# Minibinder substitutions against a Virgisporangium flavoprotein

The target is a flavoprotein domain-containing protein from Virgisporangium aliadipatigenens.

Target sequence: MGLEHLLFIGTGAPSIMELPMVLSHLRATYEVELAVCLTDSASRLVAPAAVAAVTARPVVPSQWAVAPEAGPLHVTWAKWADLVVVWPATLSFLARCAAGITNDVASAIAISTEAPVLVAPSISGTAVRRGPYRRVAATLAEDGFHFAGPVRGLAVSDLSESDGGCVPPLALIEHIQRMAAGEAGTR

Starting minibinder: MKKKNYSKEDRQILEKLLELYSDVHESFNSSSSDSSYEQQFVLLLLSSLFIAVAAYIYRRYRRRRRR

Predicted starting complex, target first:
């Protein structure tokens, strides 16, 4: 049995604009249910309505202020997911996960889920080579987070990676497939 | 992940669309990408096409399963 419930977390990096296409492909191709939580930054770059249309499910609200009587949203969705995929994952989001900062529902899900968490870093400029990112990545790896990328994108200007090397859709899907085949659920 | 049981032709269309998108995406990453408007426009058009074709194929799949 493969993964049945995929929860996507989208953060505010340019690759987010490709998320509806990725979701549409996954839903059409595989026997999976998709849910999406968008950070405030992500929702400014891709319309939540477009995401909801391709998943046939409302986007999970990322702000805490809504519907406390429904219980903690992060607990519900953390339990629902068989895999949590953060694509794209900004340095800000990764840093919050590494520090245990749950300022929104998205970060709370990623920190509290017992499901595997796959993050796809999208790190701009030279930040990917700097200590703050390296420490965050090392901390998350130690905490059991899985990484898809980052990858090297050739920038016009020298050594910087212009879009932060976020894995493209095909590579992301291949990584998800590998996790479904036997790497998901390791202790 | 378990794949839906499509006809061979429909499965190939879904796979080829993803491959085409990925090839274009890699082309933009491997070149000077200063012309972001043109690249964004191309990716938007491809994304819209992929969503429409995928929806069409999925709708046909659901209709076949009802017969």
């Amino acid at each position: 049995m493969g993964l049945e419930h995929l929860l996507f977390i989208g953060t505010g990096a340019p690759s987010i604009m490709e998320l509806p296409m990725v979701l549409s492909h996954l839903r059409a191709t595989y026997e999976v249910e998709l849910a999406v939580c968008l950070t405030d930054s992500a929702s400014r770059l891709v319309a939540p309505a477009a995401v909801a249309a391709v998943t046939a499910r409302p986007v999970v609200p990322s702000q805490w202020a809504v519907a406390p009587e429904a219980g903690p949203l992060h607990v519900t969705w953390a339990k629902w997911a068989d895999l949590v995929v953060v694509w794209p994952a900004t340095l800000s989001f990764l840093a919050r996960c590494a520090a245990g900062i749950t300022n929104d529902v998205a970060s709370a899900i990623a920190i509290s889920t017992e499901a595997p968490v796959l993050v796809a870093p999208s790190i701009s400029g030279t930040a990917v080579r700097r200590g703050p990112y390296r420490r965050v990545a090392a901390t998350l790896a130690e905490d059991g987070f899985h990484f898809a990328g980052p990858v090297r994108g050739l920038a016009v200007s020298d050594l910087s990676e212009s879009d932060g090397g976020c894995v493209p859709p095909l590579a992301l899907i291949e990584h998800i497939q590998r996790m479904a085949a036997g790497e998901a659920g390791t202790r | 992940m378990k794949k839906k049981n499509y006809s061979k032709e429909d499965r190939q269309i879904l796979e080829k669309l993803l491959e085409l998108y990925s090839d274009v995406h890699e082309s933009f990453n491997s070149s000077s990408s200063d012309s972001s408007y043109e690249q964004q426009f191309v990716l938007l058009l491809l994304s819209s096409l992929f969503i429409a074709v995928a929806a069409y194929i999925y709708r046909r799949y659901r209709r076949r399963r009802r017969r």

The structures and binding effects below, however believable, are computed predictions and have not been measured.

1. How does K2H+N29L+F50W compare with the starting design? Computed binding goes down, and the start remains the incumbent. In the binder's N-terminal loop, H2 keeps the backbone hydrogen bond with target E31 and adds contact with target M1. L29 in the first helix only grazes the target, as asparagine did, while W50 in the second rests on target M21, as phenylalanine did. These contacts do not explain the loss.

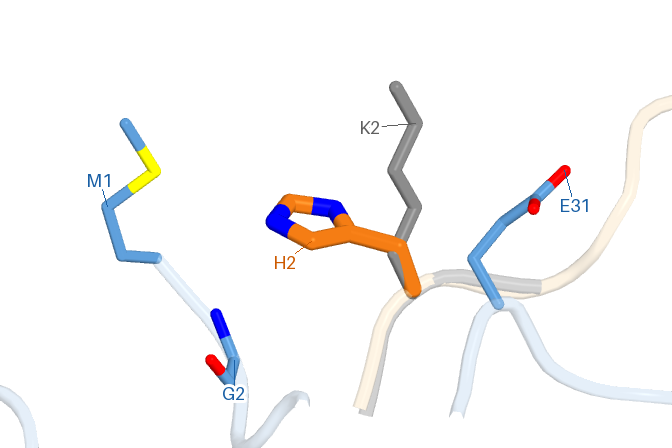
K2H near target M1, G2 and E31, with the old side chain gray, the new one orange and target residues blue. In every panel, a dashed line is a polar contact in that particular model; the text follows the consensus of the predictions, so the two can differ.

2. What does S30E+S47R do? It brings a predicted gain and becomes the incumbent. Binder position 30 makes no lasting contact as either residue. In the second helix, S47 touched only target M21, whereas R47 also lies against target E18 and hydrogen-bonds to the backbone of target M17. A long, positive side chain suits this partly acidic, partly greasy patch and probably helps, though neither substitution is tested alone.

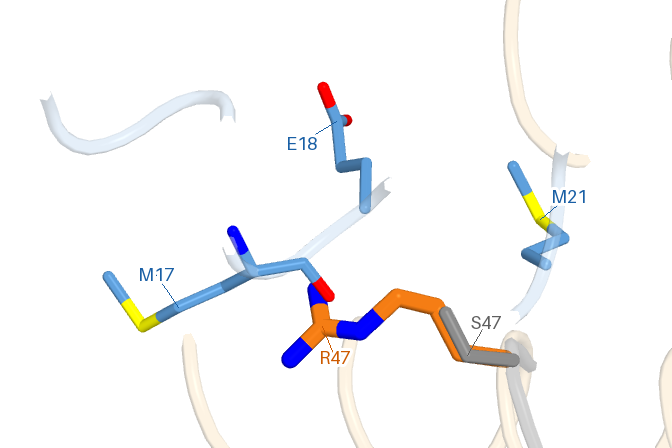
S47R beside target M17, E18 and M21.

3. How does K3H+Y6V+F50W fare? This mutant is expected to be a much weaker binder, and it cannot be placed reliably on the target. In the incumbent, binder K3 lies against target Y30, F50 touches target M21 and H25, and Y6 hydrogen-bonds to the backbone of target A28. Valine has no hydroxyl for that bond, which is one possible cause.

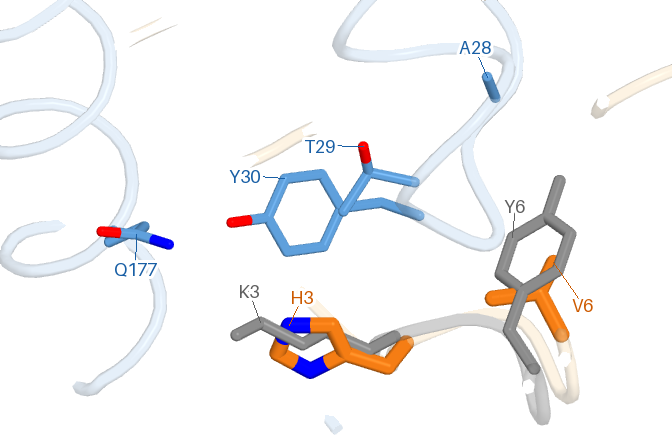
K3H and Y6V with target A28, T29, Y30 and Q177.

4. What follows from K4I+L14R+H25K? The modelled interaction gets weaker. Binder K4 hydrogen-bonded to the backbone of target R27 and Y30, near the end of a target helix. Isoleucine keeps the main-chain bond to target T29 but has no amine for the others. That loss may outweigh what the binder's first helix adds: a hydrogen bond from R14 to target T29, and a salt bridge from K25 to target E18 in place of histidine's hydrogen bond.

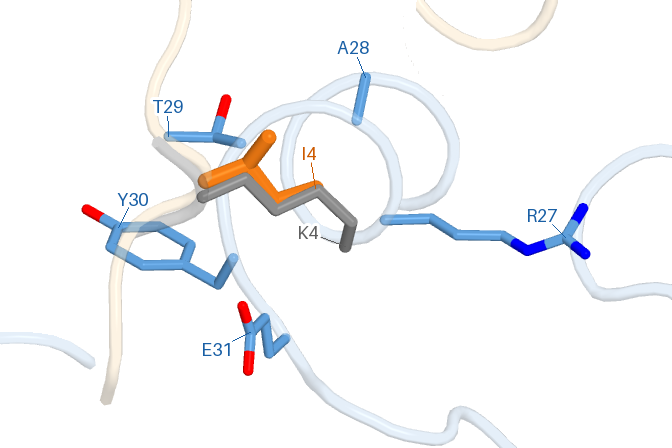
K4I alongside target R27, A28, T29, Y30 and E31.

5. Where does Y6F+A54E leave binding? Computed binding falls sharply. Binder F6 touches target A28 and T29 but, lacking the hydroxyl, loses the bond to the A28 backbone. In the second helix, E54 hydrogen-bonds to target S24 and H25, where alanine made little contact. The missing hydroxyl may be costly, as may confining a negative charge in the interface.

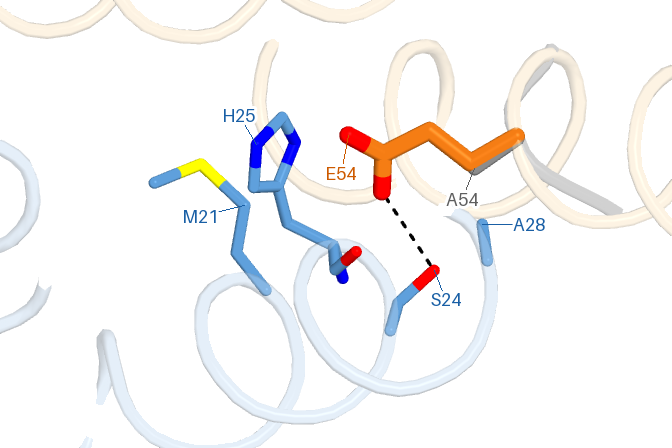
A54E with target M21, S24, H25 and A28.

6. What is the effect of M1Y+F50Y? The result is a predicted loss. Binder Y1 keeps methionine's contacts with target Y30, V32 and I176 and also reaches target L3, Q177 and A180, while Y50 adds a hydrogen bond to target H25. Elsewhere, binder L14 and Y58 both lose hold of target A28. The larger residues may shift the binder enough to cost more than they add.

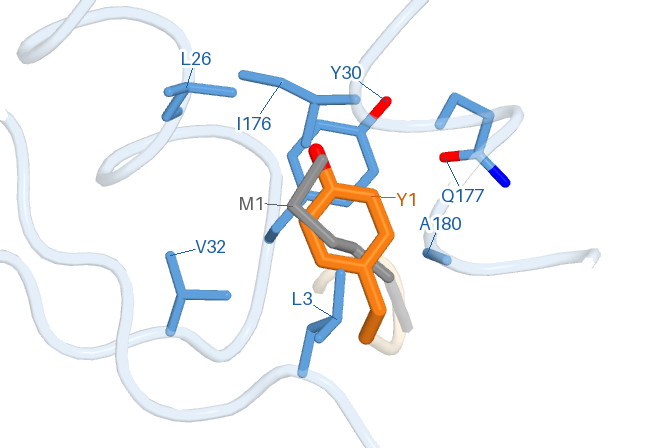
M1Y among target L3, L26, Y30, V32, I176, Q177 and A180.

7. How does K3R+K4E compare with the incumbent? It is expected to be a far weaker binder, with no dependable placement on the target. Arginine preserves the charge of binder K3, which lay against target Y30. Glutamate reverses that of K4, cannot donate hydrogen bonds to backbone carbonyls, and would sit near the acidic target E31. K4E is therefore the likelier culprit, though it is not isolated.

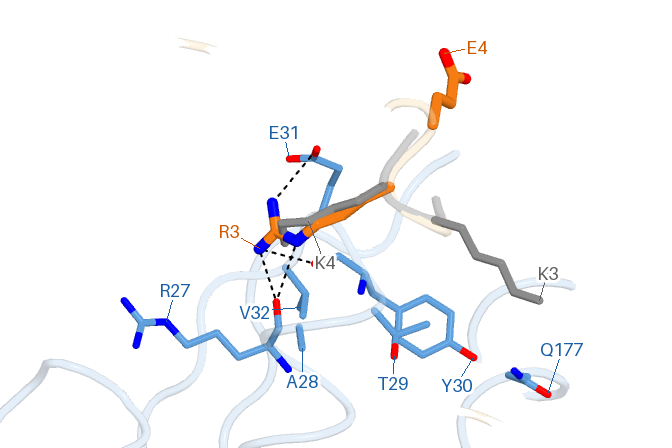
K3R and K4E by target R27 through V32 and Q177.

8. What happens with K2E+L14I+H25Y? Computed binding goes down. Binder E2 keeps the backbone bond with target E31 but brings a like charge beside it. I14 only brushes target A28, where leucine sat snugly, and binder Y25 trades the hydrogen bond to target E18 for contact with target P168. Any of these could contribute.

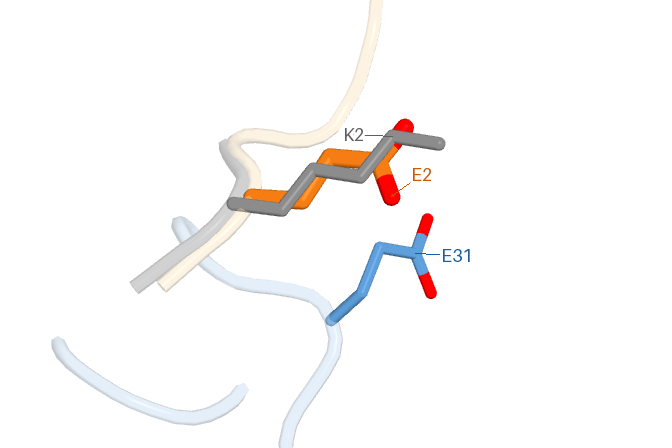
K2E next to target E31.

9. What does L14F+Y21H do? The modelled interaction gets much weaker, and the binder's position becomes uncertain. Both sites are in the binder's first helix, where L14 touched target A28 and Y21 hydrogen-bonded to target E18 while resting on E18 and M21. Histidine may be too short to do both jobs, and phenylalanine may fit poorly in leucine's space.

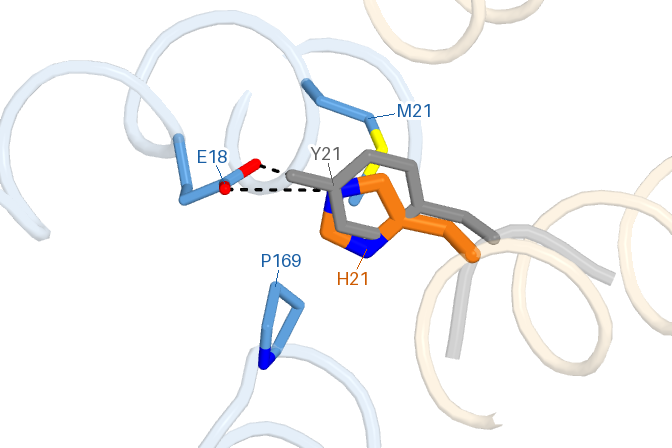
Y21H with target E18, M21 and P169.

10. How does M1A+K3E+R65M fare? It gives a large predicted loss and no trustworthy bound structure. Alanine removes most of the binder side chain that nestled among target Y30, V32 and I176, and glutamate reverses the charge beside target Y30. Binder R65 was only skimming target E31, so the N-terminal substitutions are the more plausible cause.

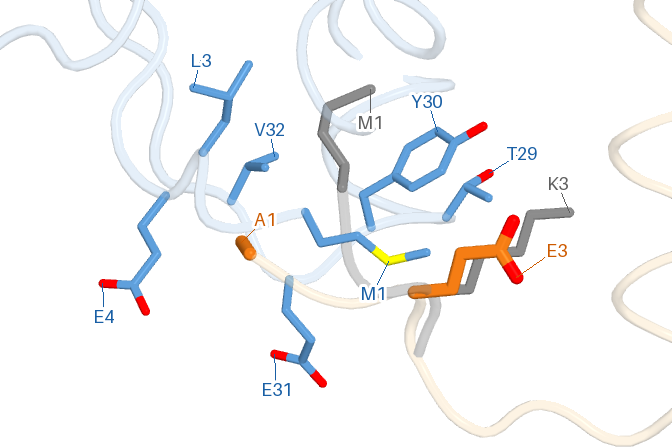
M1A and K3E, overlaid on the incumbent's pose, with target M1, L3, E4 and T29 through V32.

11. What follows from N29L+A54N? This mutant is expected to be a stronger binder and takes over as the incumbent. Binder L29 settles against target L154, which asparagine hardly reached. N54 touches and hydrogen-bonds to target S24, supplying a polar partner without the charge of the glutamate tried earlier. Both look useful, but N29L was also part of the first mutant's predicted loss, and the credit cannot be divided.

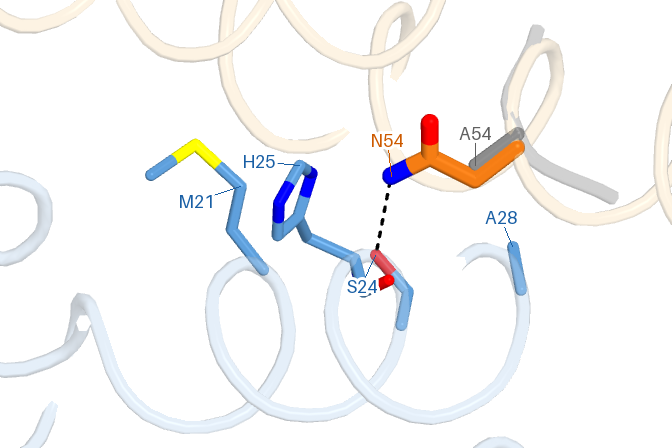
A54N facing target M21, S24, H25 and A28.

12. What is the effect of L14F+Y58S+Y61L? Computed binding drops steeply. Binder F14 still touches target A28. In the second helix, Y58 lay across target R27 and A28, whereas serine scarcely reaches A28, and L61 loses tyrosine's faint contact with target E31. Binder K4 also loses its bond to the target Y30 backbone. Removing the ring at 58 may loosen this region, although L14F has now featured in both of its mutants' large predicted losses.

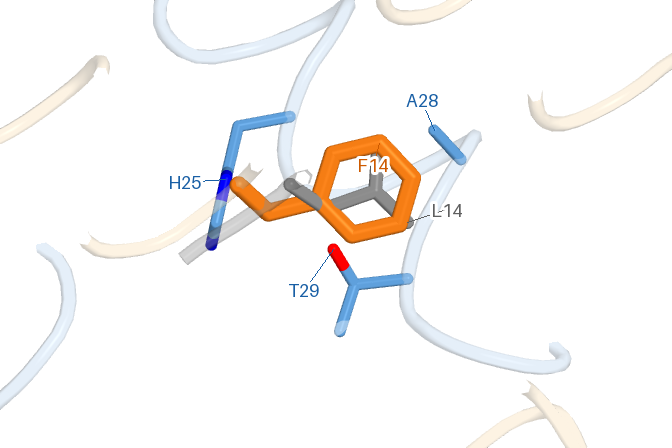
L14F near target H25, A28 and T29.

13. Where does Y21V+Y58I leave binding? The modelled interaction becomes far weaker. Binder I58 preserves the contacts with target R27 and A28, but V21 loses target E18 altogether and is left grazing target M21. A new salt bridge from binder R47 to E18 does not rescue the mutant. Together with the Y21H result, this suggests that tyrosine's reach and hydroxyl matter at 21.

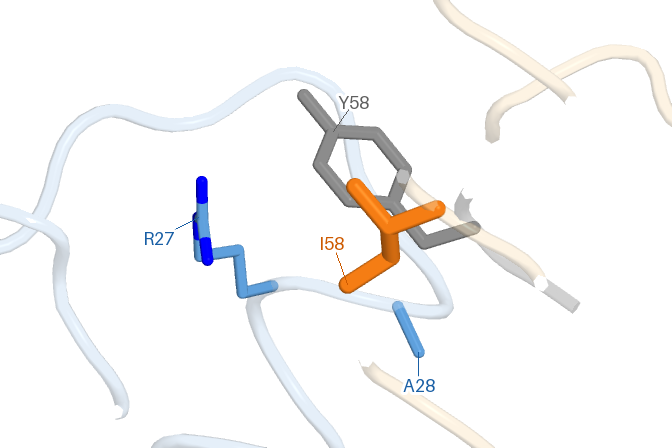
Y58I against target R27 and A28.

14. How does H25K+N54Y+R65K compare with the incumbent? Computed binding goes up, and this mutant becomes the new incumbent. Binder K25 forms a salt bridge with target E18, which histidine was by now only brushing. Y54 gives up asparagine's bond to target S24 but spreads over target S24, H25 and A28 and hydrogen-bonds to that histidine. Binder K65 loses arginine's salt bridge with target E31, apparently an affordable cost. H25K also appeared in the fourth mutant, where its companions may have masked any benefit.

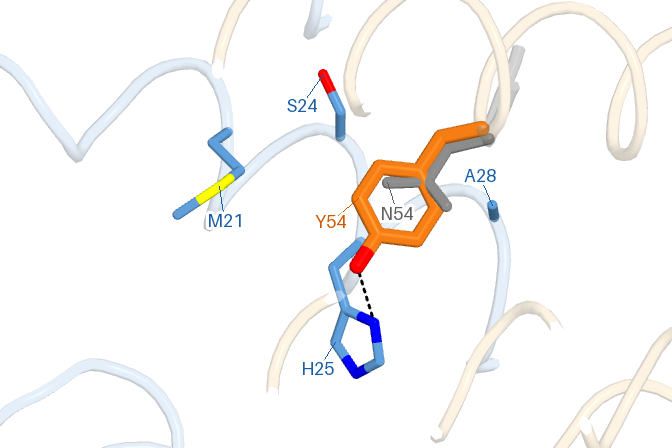
N54Y with target M21, S24, H25 and A28.

15. What happens with E15F+S27A? A large predicted loss follows, and no reliable binding arrangement emerges. Neither E15 nor S27, both in the binder's first helix, had a lasting target contact, so lost contacts offer no explanation. Replacing a charged residue with a bulky hydrophobic one might change how the helix sits.

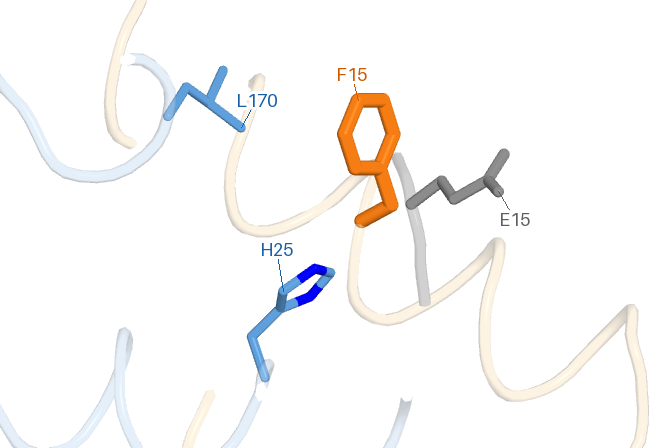
E15F near target H25 and L170.

16. What does S22N+D34S+Y54N do? Computed binding is essentially unchanged, and the incumbent stays. Binder N22 touches target L170 as serine did, and loop position 34 remains out of contact. N54 gives up tyrosine's contacts with target H25 and A28 but regains the bond to target S24. Either residue thus seems to serve at 54, hinting that the fourteenth mutant's predicted gain owed something to K25.

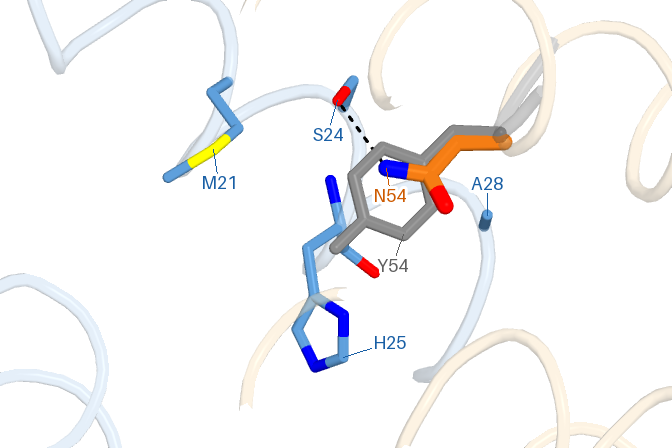
Y54N beside target M21, S24, H25 and A28.

17. How does Y6I+S33G fare? It is expected to be a much weaker binder. Binder I6 loses the bond to the target A28 backbone and makes only glancing contact with A28 and T29, while Y54 loses its hold on target H25. Loop position 33 has no lasting contact before or after, though glycine may add flexibility. Every replacement of Y6 has removed its hydroxyl and accompanied a large predicted loss, always alongside other substitutions.

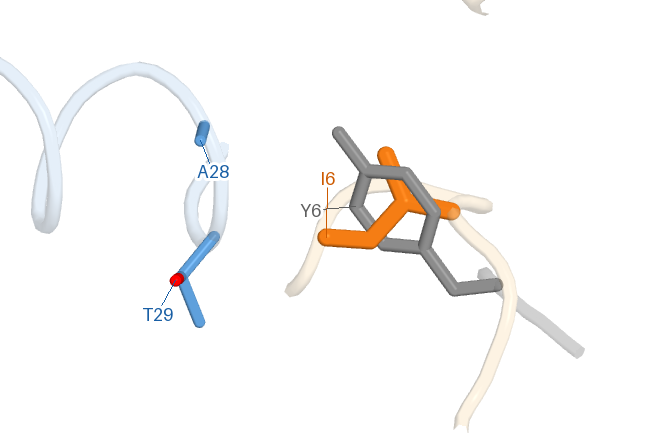
Y6I with target A28 and T29.

18. What follows from E15F+S33G? The modelled interaction gets much weaker. Binder F15 now touches target H25 and L170, where glutamate had no lasting contact, and G33 just brushes target L159. The added contacts do not explain the result. Each substitution also appeared in an earlier large predicted loss, so both are suspect.

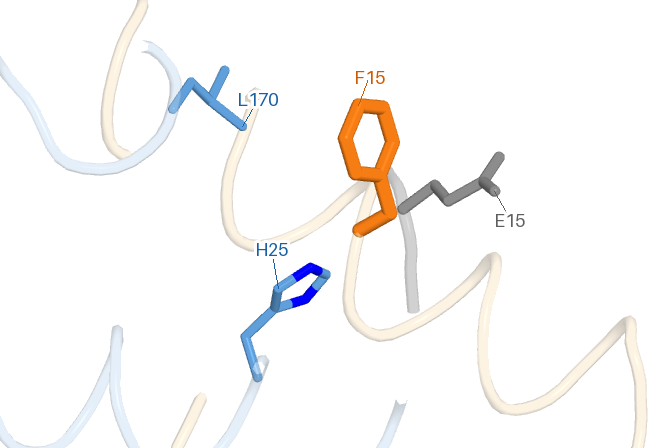
E15F against target H25 and L170.

The best design is the fourteenth mutant, which is expected to be a far stronger binder than the start and is modelled with a confident interface. It carries H25K+N29L+S30E+S47R+A54Y+R65K.

Final sequence: MKKKNYSKEDRQILEKLLELYSDVKESFLESSSDSSYEQQFVLLLLRSLFIAVYAYIYRRYRRRKRR

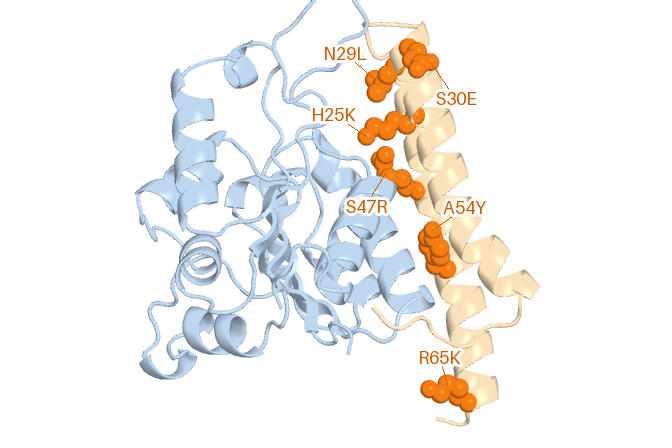
The whole final complex, with the target pale blue, the binder pale orange and side chains that differ from the start as orange spheres.

The predictions favor keeping the binder's N-terminal loop as it is, along target R27 to V32. That means methionine at 1 for the hydrophobic patch around target Y30, V32 and I176, lysines at 2 and 3, and above all K4 and Y6, whose amine and hydroxyl suit the target's backbone.

Around target E18 and M21, they favor long hydrogen-bond donors and positive charge from the binder: tyrosine at 21, lysine at 25 and arginine at 47. Along target S24 to A28, they favor leucine at binder position 14, a neutral hydrogen-bonding residue such as tyrosine or asparagine at 54, and tyrosine at 58.

They disfavor acidic residues at binder positions 2 to 4, loss of the hydroxyl at 6 or 21, larger rings at 50, phenylalanine at 14 or 15, and glycine at 33. Because every mutant combines substitutions, these preferences are inferences, and extra contacts alone do not reliably bring a predicted gain.